The target is Transposase InsH N-terminal domain-containing protein, from bacteria.

Target sequence: MRGSKNRQSAMFYAIRTEHFVPADHPLRPIKKMVDAELARLNDRFNAAYSNIGRPSVPPEHLIKATLLQALYSIRSERKLCEDIAADMRLRWFLDMKPDDPVFDHSTFTKNRDRFHEHGLM

Starting nanobody, numbered sequentially along the chain: EVQLVESGGGQVETGGSLRLSCQASGSYSSIYAMAWFRQRPGKEREFVATINIRSGSTTYGSSVKGRFTISRDNAKSTVYLQMNSLKPEDTAVYYCYAYLPRTYSWGQGTQVTVSS

Backbone model:
Amino acid sequence: MRGSKNRQSAMFYAIRTEHFVPADHPLRPIKKMVDAELARLNDRFNAAYSNIGRPSVPPEHLIKATLLQALYSIRSERKLCEDIAADMRLRWFLDMKPDDPVFDHSTFTKNRDRFHEHGLM
Amino acid sequence: EVQLVESGGGQVETGGSLRLSCQASGSYSSIYAMAWFRQRPGKEREFVATINIRSGSTTYGSSVKGRFTISRDNAKSTVYLQMNSLKPEDTAVYYCYAYLPRTYSWGQGTQVTVSS
């Protein structure tokens, strides 16, 4: 589900995940740096996916979530998905709306392995 | 479902203190985080403070950091906002907010007025 009906999404959108992230939060400079790098890599992602099909978890999410896992020493993909679901700051980092579904841990692992096999990570 | 009831608002002089309370009824154990927002006259709601209900981790807006403290009492299903060193610009309606799996809840708001 893309976050539910339009009316519900508008109510959630009035509450921005950024509201939970103070100006001096350490993830802010990290997000700025990562977003700039992902923008530079966009053409490489598009070219790679024309050959193998678009994955169910966007490459931007794969990269950012993997980084969060490393930064916070999160021991499992299941725990990673649970933490993202519960934390507005992590959702903000991933550019996820408060009501967006969090990808399943097994789907995340499969997409990451496939992404790695094709030299994109 | 969670319903939120704020209390503790009122009038206070500059430099004074107030403590707001937000009591949650219903599925408190399902709440991920609770927060305080405020709406100053003529302005949009702005973030004040949040607390992760499970971990106790807190985050503050820059204009209140060092003056306001958010805390929780899980046994009472209640979140508090201790407001110290109040300024006239802190005058606002303060709203409690709860973030839950796939939903949220707002309180009705409580007025805080800081006179010079």

All structures and effects reported here are computed predictions, not measurements.

## Step 1: CDR1 and CDR3

The binder replacements Y32->E/Y104->I come out behind the starting design in the prediction. The original Y32 rests against target A85 and A86, and Y104 against target M11 and F12. Both rings are removed from nonpolar partners, but the variant has no reliable pose, and the two effects cannot be separated.

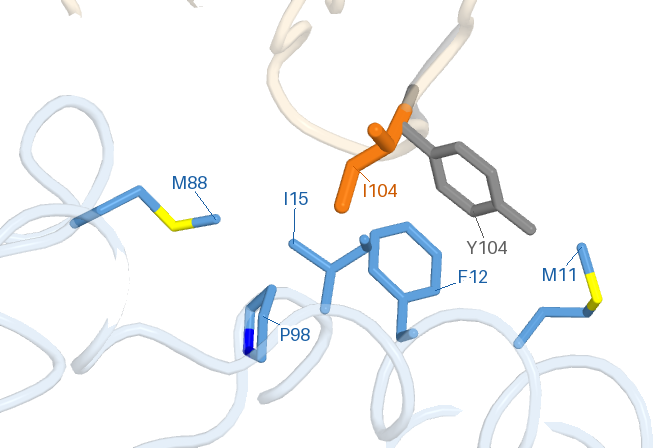
Y104->I overlaid on the earlier pose near target M11 and F12, with the old side chain gray, the new one orange and target residues blue. Each close-up shows one of several predicted models, with close polar atoms joined by dashes; the discussion ignores those that don't recur across predictions.

## Step 2: CDR3

With T103->I/Y104->I, the modelled interaction gets weaker. Binder T103 only grazes target F12, so the main contact at stake is that of Y104, which isoleucine may not reproduce. The new placement is too uncertain to check this.

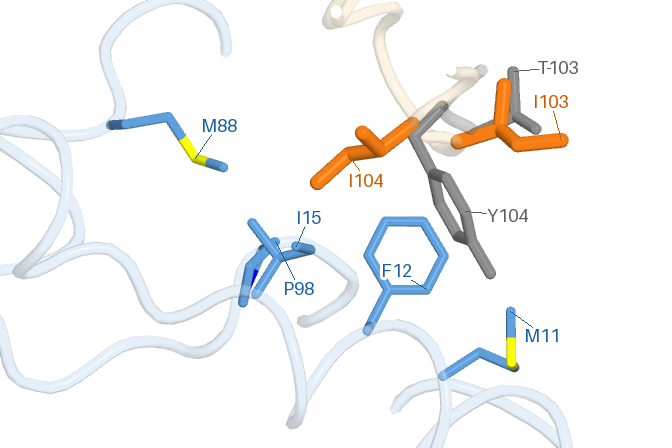
T103->I/Y104->I overlaid on the earlier pose near target M11, F12 and I15.

## Step 3: CDR1

Y32->I alone has a negative predicted effect and yields no dependable pose. Isoleucine is hydrophobic but short and branched near the backbone, so it may cover target A85 and A86 less well than tyrosine in this design.

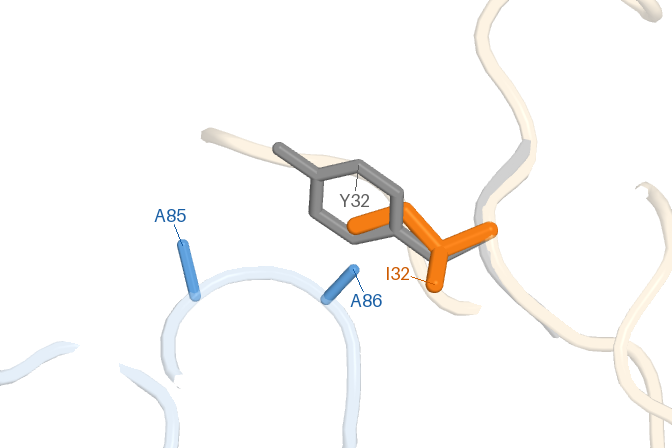
Y32->I overlaid on the earlier pose beside target A85 and A86.

## Step 4: CDR3

Y99->D falls behind in the prediction. Binder Y99 lies against target M88 and P98 and hydrogen bonds to R91 and the backbone of A85 and P98. A short, charged aspartate probably cannot span this site, though the model does not place the variant reliably.

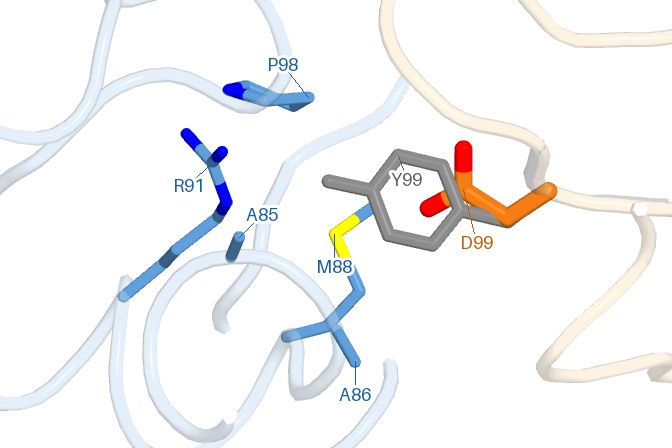
Y99->D overlaid on the earlier pose near target M88, R91 and P98.

## Step 5: CDR3

T103->L leaves the modelled interaction about the same. A glancing contact with target F12 gives way to an equally marginal one with target R7, suggesting that the position is peripheral. The starting design remains the running best.

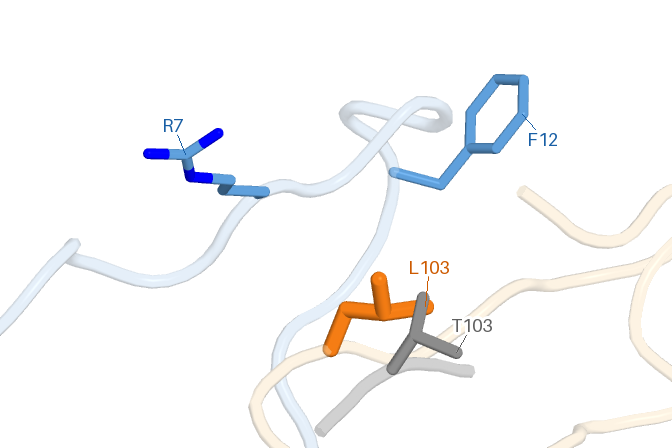
T103->L with target R7 and F12.

## Step 6: CDR1 and CDR3

For A35->V/T103->V, the predicted effect is negative. Binder A35 lightly touches target F20, as T103 does target F12. Since position 103 tolerates leucine, crowding at 35 is a plausible cause, but neither replacement is isolated and no trustworthy pose emerges.

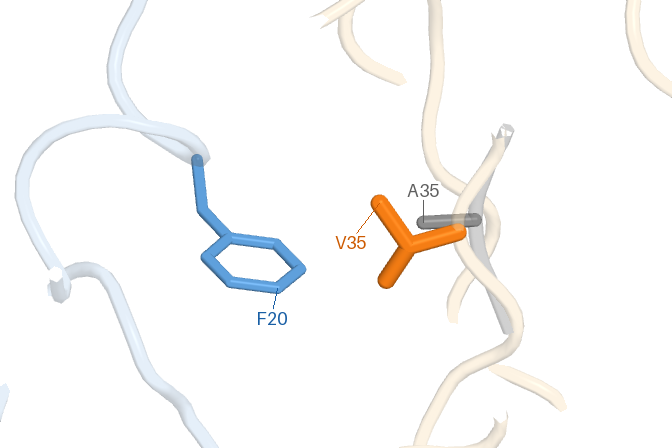
A35->V overlaid on the earlier pose beside target F20.

## Step 7: CDR1

Y32->W weakens the modelled interaction and leaves the binder's position unresolved. Aromatic character alone thus appears insufficient against target A85 and A86, where the larger ring may fit poorly.

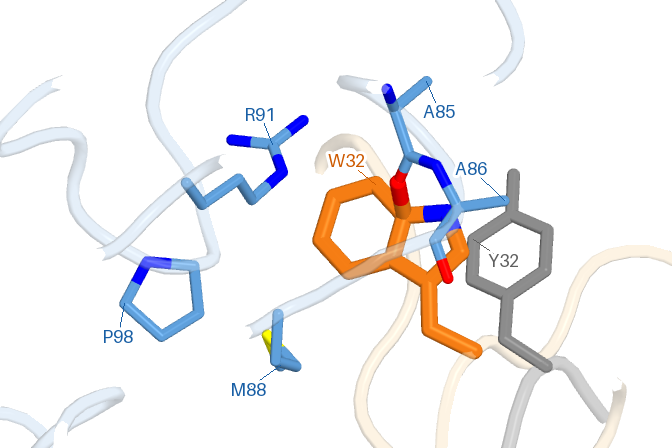
Y32->W near target A85, A86 and M88.

## Step 8: CDR2 and CDR3

N52->R/Y104->Q comes out ahead in the prediction and becomes the running best. Binder N52 has no consistent partner, whereas R52 forms a salt bridge with target D83, despite lying near the positive target K79. Q104 gives up the tyrosine's packing on target M11 and F12 and just brushes I15. The salt bridge may help, but either replacement could account for the gain.

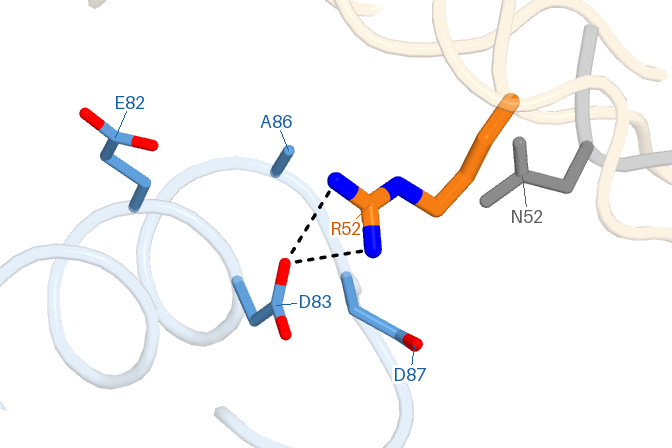
N52->R with target E82, D83, A86 and D87.

## Step 9: CDR2

With R52->T, the modelled interaction gets stronger, and the replacement is carried forward. Threonine packs against target D87, while the bridge to target D83 and the proximity to K79 both disappear. Binder Y99 also loses its hydrogen bond to the target A85 backbone. Relief of charge repulsion may outweigh these losses in this pose.

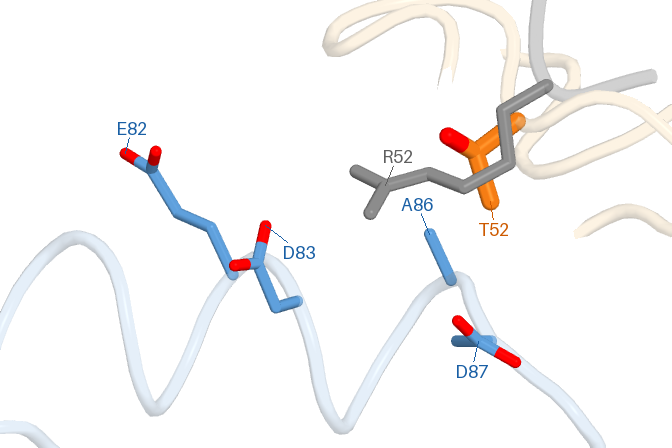
R52->T with target D83, A86 and D87.

## Step 10: CDR3

Y99->Q has a large negative predicted effect. Glutamine keeps the packing on target M88 and P98 and the hydrogen bond to the P98 backbone, but not the bond to target R91. Elsewhere, binder S62 loses its hydrogen bond to target D24. The design at this stage may depend on these polar links.

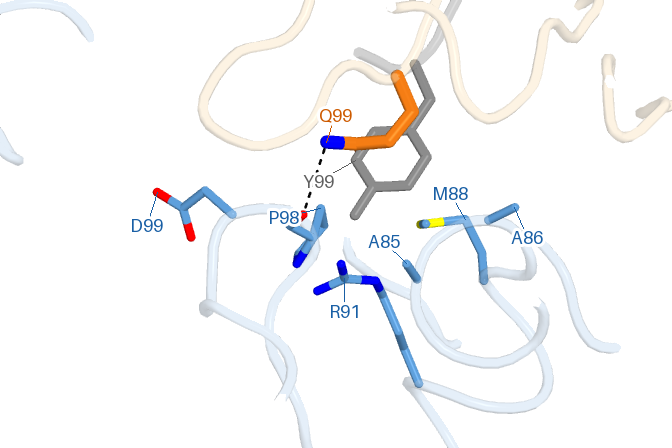
Y99->Q with target M88, R91 and P98.

## Step 11: CDR1 and CDR3

Y32->L/Q104->Y comes out far behind in the prediction. In the running best, Y32 lies on target A85 and A86, while Q104 only skims target Y13 and I15. The variant cannot be placed with confidence, so contacts do not reveal which replacement is responsible.

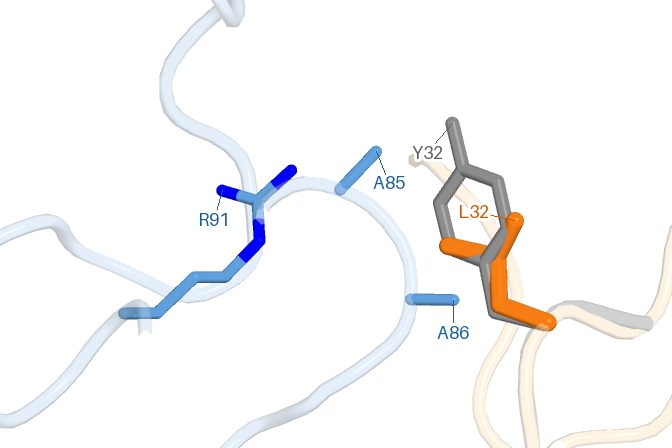
Y32->L overlaid on the earlier pose near target A85, A86 and R91.

## Step 12: CDR2

The predicted effect of S55->D is negative. Serine grazes target K79 and D83, whereas aspartate forms a salt bridge with target R89 in a shifted pose. Binder Y99 regains its bond to the target A85 backbone, but Y32 loses its packing on A85, and framework residues F37 and F47 lose theirs on target F20. The new bridge apparently costs more in packing than it returns.

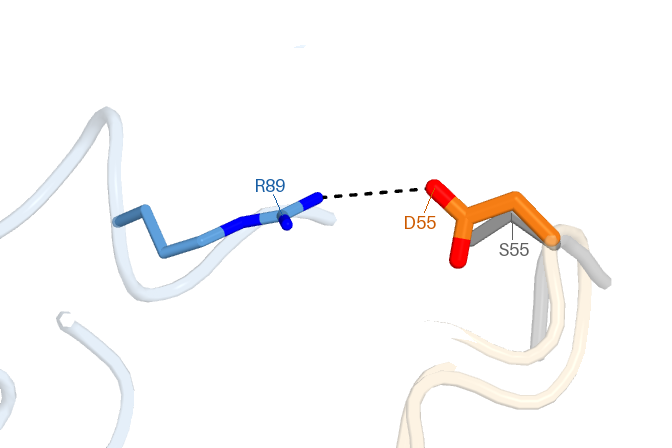
S55->D beside target R89, with the old binder overlaid on the new pose.

## Step 13: CDR2

T50->D strengthens the modelled interaction and gives a new running best. The threonine's packing on target F20 is exchanged for a salt bridge with target R89, and binder T52 no longer packs on target D87. Position 50 seems better placed than 55 to bring a negative charge to this arginine without disrupting the framework contacts.

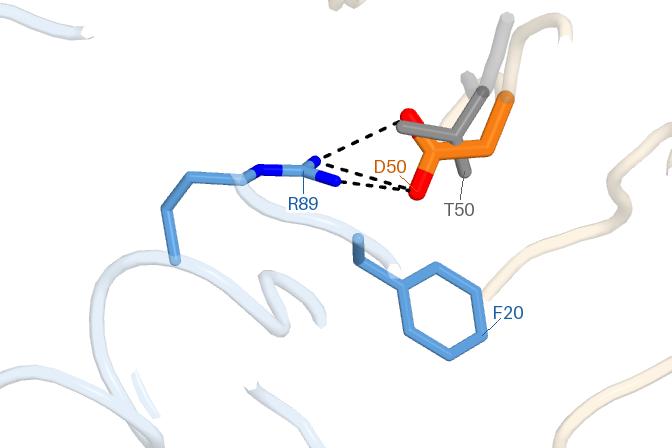
T50->D with target F20 and R89.

## Step 14: CDR1 and CDR2

Y32->L/T52->R comes out ahead in the prediction, and both replacements are kept. L32 retains the contact with target A86 but not A85. Binder T52 touches A86, while R52 extends across both A86 and D87, close to the like charge of target R89. The neighboring binder D50 may offset that repulsion, which could explain why arginine now fares differently than in step 9. The individual contributions remain unknown.

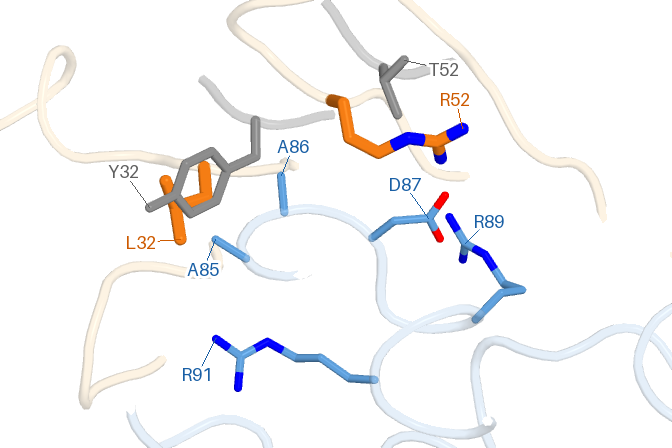
Y32->L/T52->R with target A85, A86, D87 and R89.

## Step 15: CDR1 and CDR3

With A35->W/Q104->Y, the modelled interaction gets much weaker, and no reliable pose remains. Binder A35 and Q104 make only slight contact with target F20 and P98, respectively. Large rings may not fit there, though step 11 also includes Q104->Y, so the loss cannot be assigned to tryptophan alone.

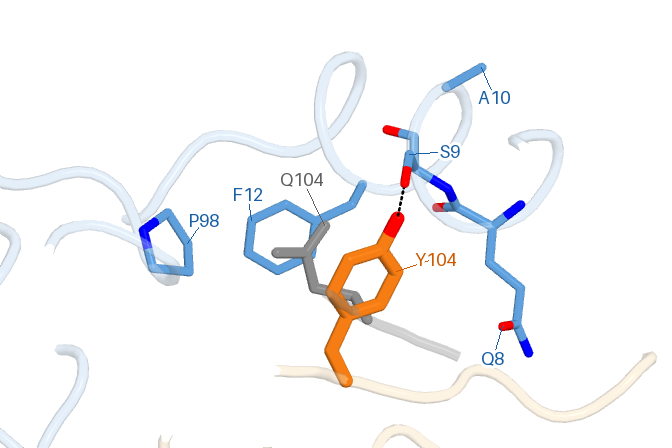
Q104->Y near target A10, F12 and P98.

## Step 16: CDR2

D50->T/R52->T falls far behind in the prediction. It removes the aspartate that pairs with target R89 and the arginine that covers target A86 and D87, leaving the pose uncertain. The variant differs from the step 9 design only by L32, suggesting that leucine there needs the support of the charged CDR2 residues.

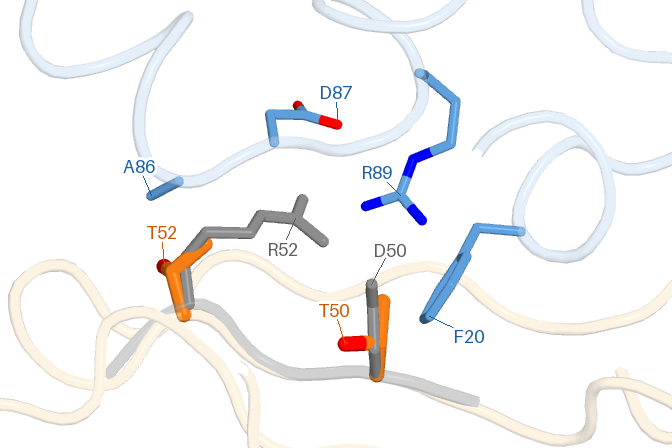
D50->T/R52->T overlaid on the earlier pose near target A86, D87 and R89.

## Step 17: CDR2

D50->T alone has a strongly negative predicted effect, again without a dependable pose. This isolates the importance of the aspartate. Threonine can neither form the salt bridge with target R89 nor balance the nearby positive charge of binder R52.

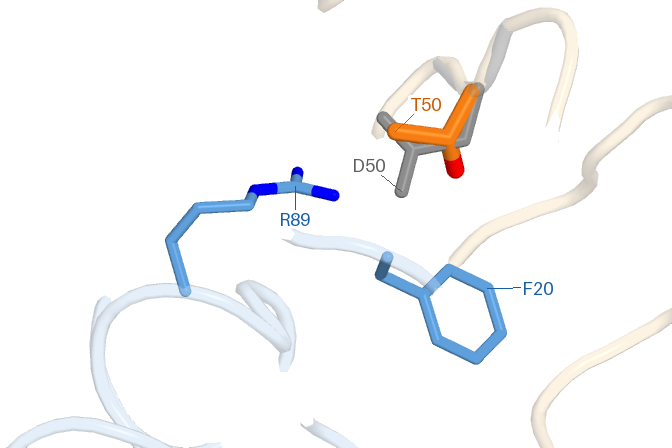
D50->T overlaid on the earlier pose with target F20 and R89.

## Step 18: CDR3

Y99->Q now comes out level with the running best in the prediction and is not adopted. As in step 10, glutamine keeps the contacts with target M88 and P98 and loses the bond to R91. This time, binder L32 gains packing on target A85, and the S62 bond to target D24 survives. An interface anchored by D50 may depend less on the tyrosine.

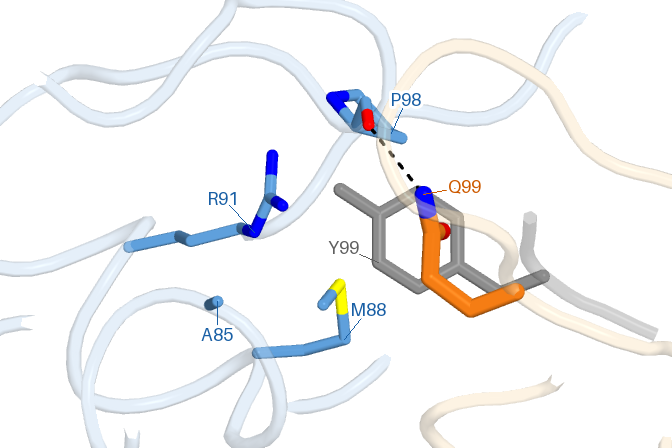
Y99->Q with target A85, M88, R91 and P98.

## Step 19: CDR2 and CDR3

For R54->S/T103->N, the predicted effect is neutral, and the running best stands. Serine forfeits the salt bridge from binder R54 to target E82, while position 103 has no consistent contact before or after. The bridge therefore seems dispensable, although its removal is not tested alone.

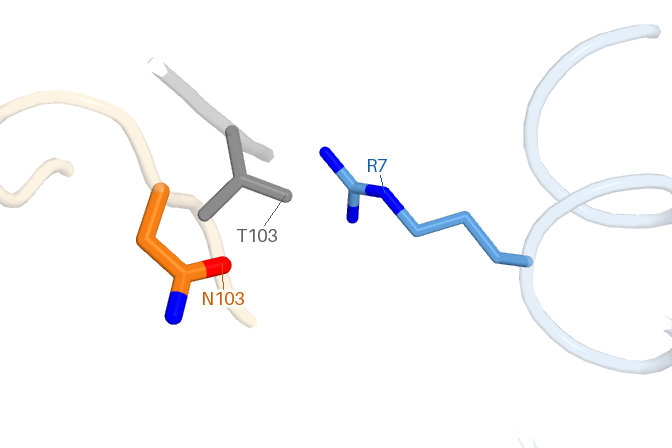
T103->N near target R7.

## Best design and target preferences

The best design overall comes from step 14 and carries Y32->L/T50->D/N52->R/Y104->Q relative to the start. It comes out far ahead of the starting design in the prediction, with moderate confidence in its interface.

Final sequence: EVQLVESGGGQVETGGSLRLSCQASGSYSSILAMAWFRQRPGKEREFVADIRIRSGSTTYGSSVKGRFTISRDNAKSTVYLQMNSLKPEDTAVYYCYAYLPRTQSWGQGTQVTVSS

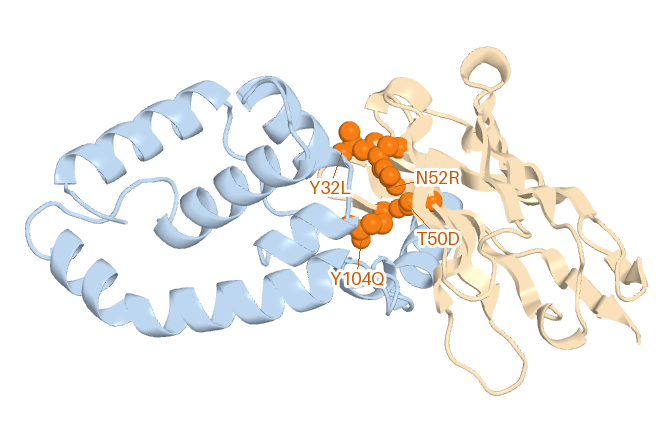
The final complex, with the target pale blue, the binder pale orange and side chains that differ from the start as orange spheres.

The predictions most clearly favor an aspartate at binder position 50, paired with target R89. Alongside it, they favor L32 and R52 together against target A86 and D87. Position 99 suits a side chain long enough to pack on target M88 and P98 while hydrogen bonding to the P98 backbone. Tyrosine also reaches target R91, and glutamine matches it only in the later design.

The favored pose also keeps binder F37, F47 and Y97 against target F20, with F37 and W106 on target I15, T59 on target P22 and R89, and S62 bonded to target D24. These positions are not varied, so their value is inferred from contacts. Positions 54 and 103 appear tolerant.

The predictions disfavor removing D50, placing aspartate at 55 or 99, and using isoleucine or tryptophan at 32 in the starting design. Enlarging A35 and restoring Y104 also fare badly, though only in combinations. Overall, the models favor charge pairing with target R89 that preserves the aromatic packing around target F20.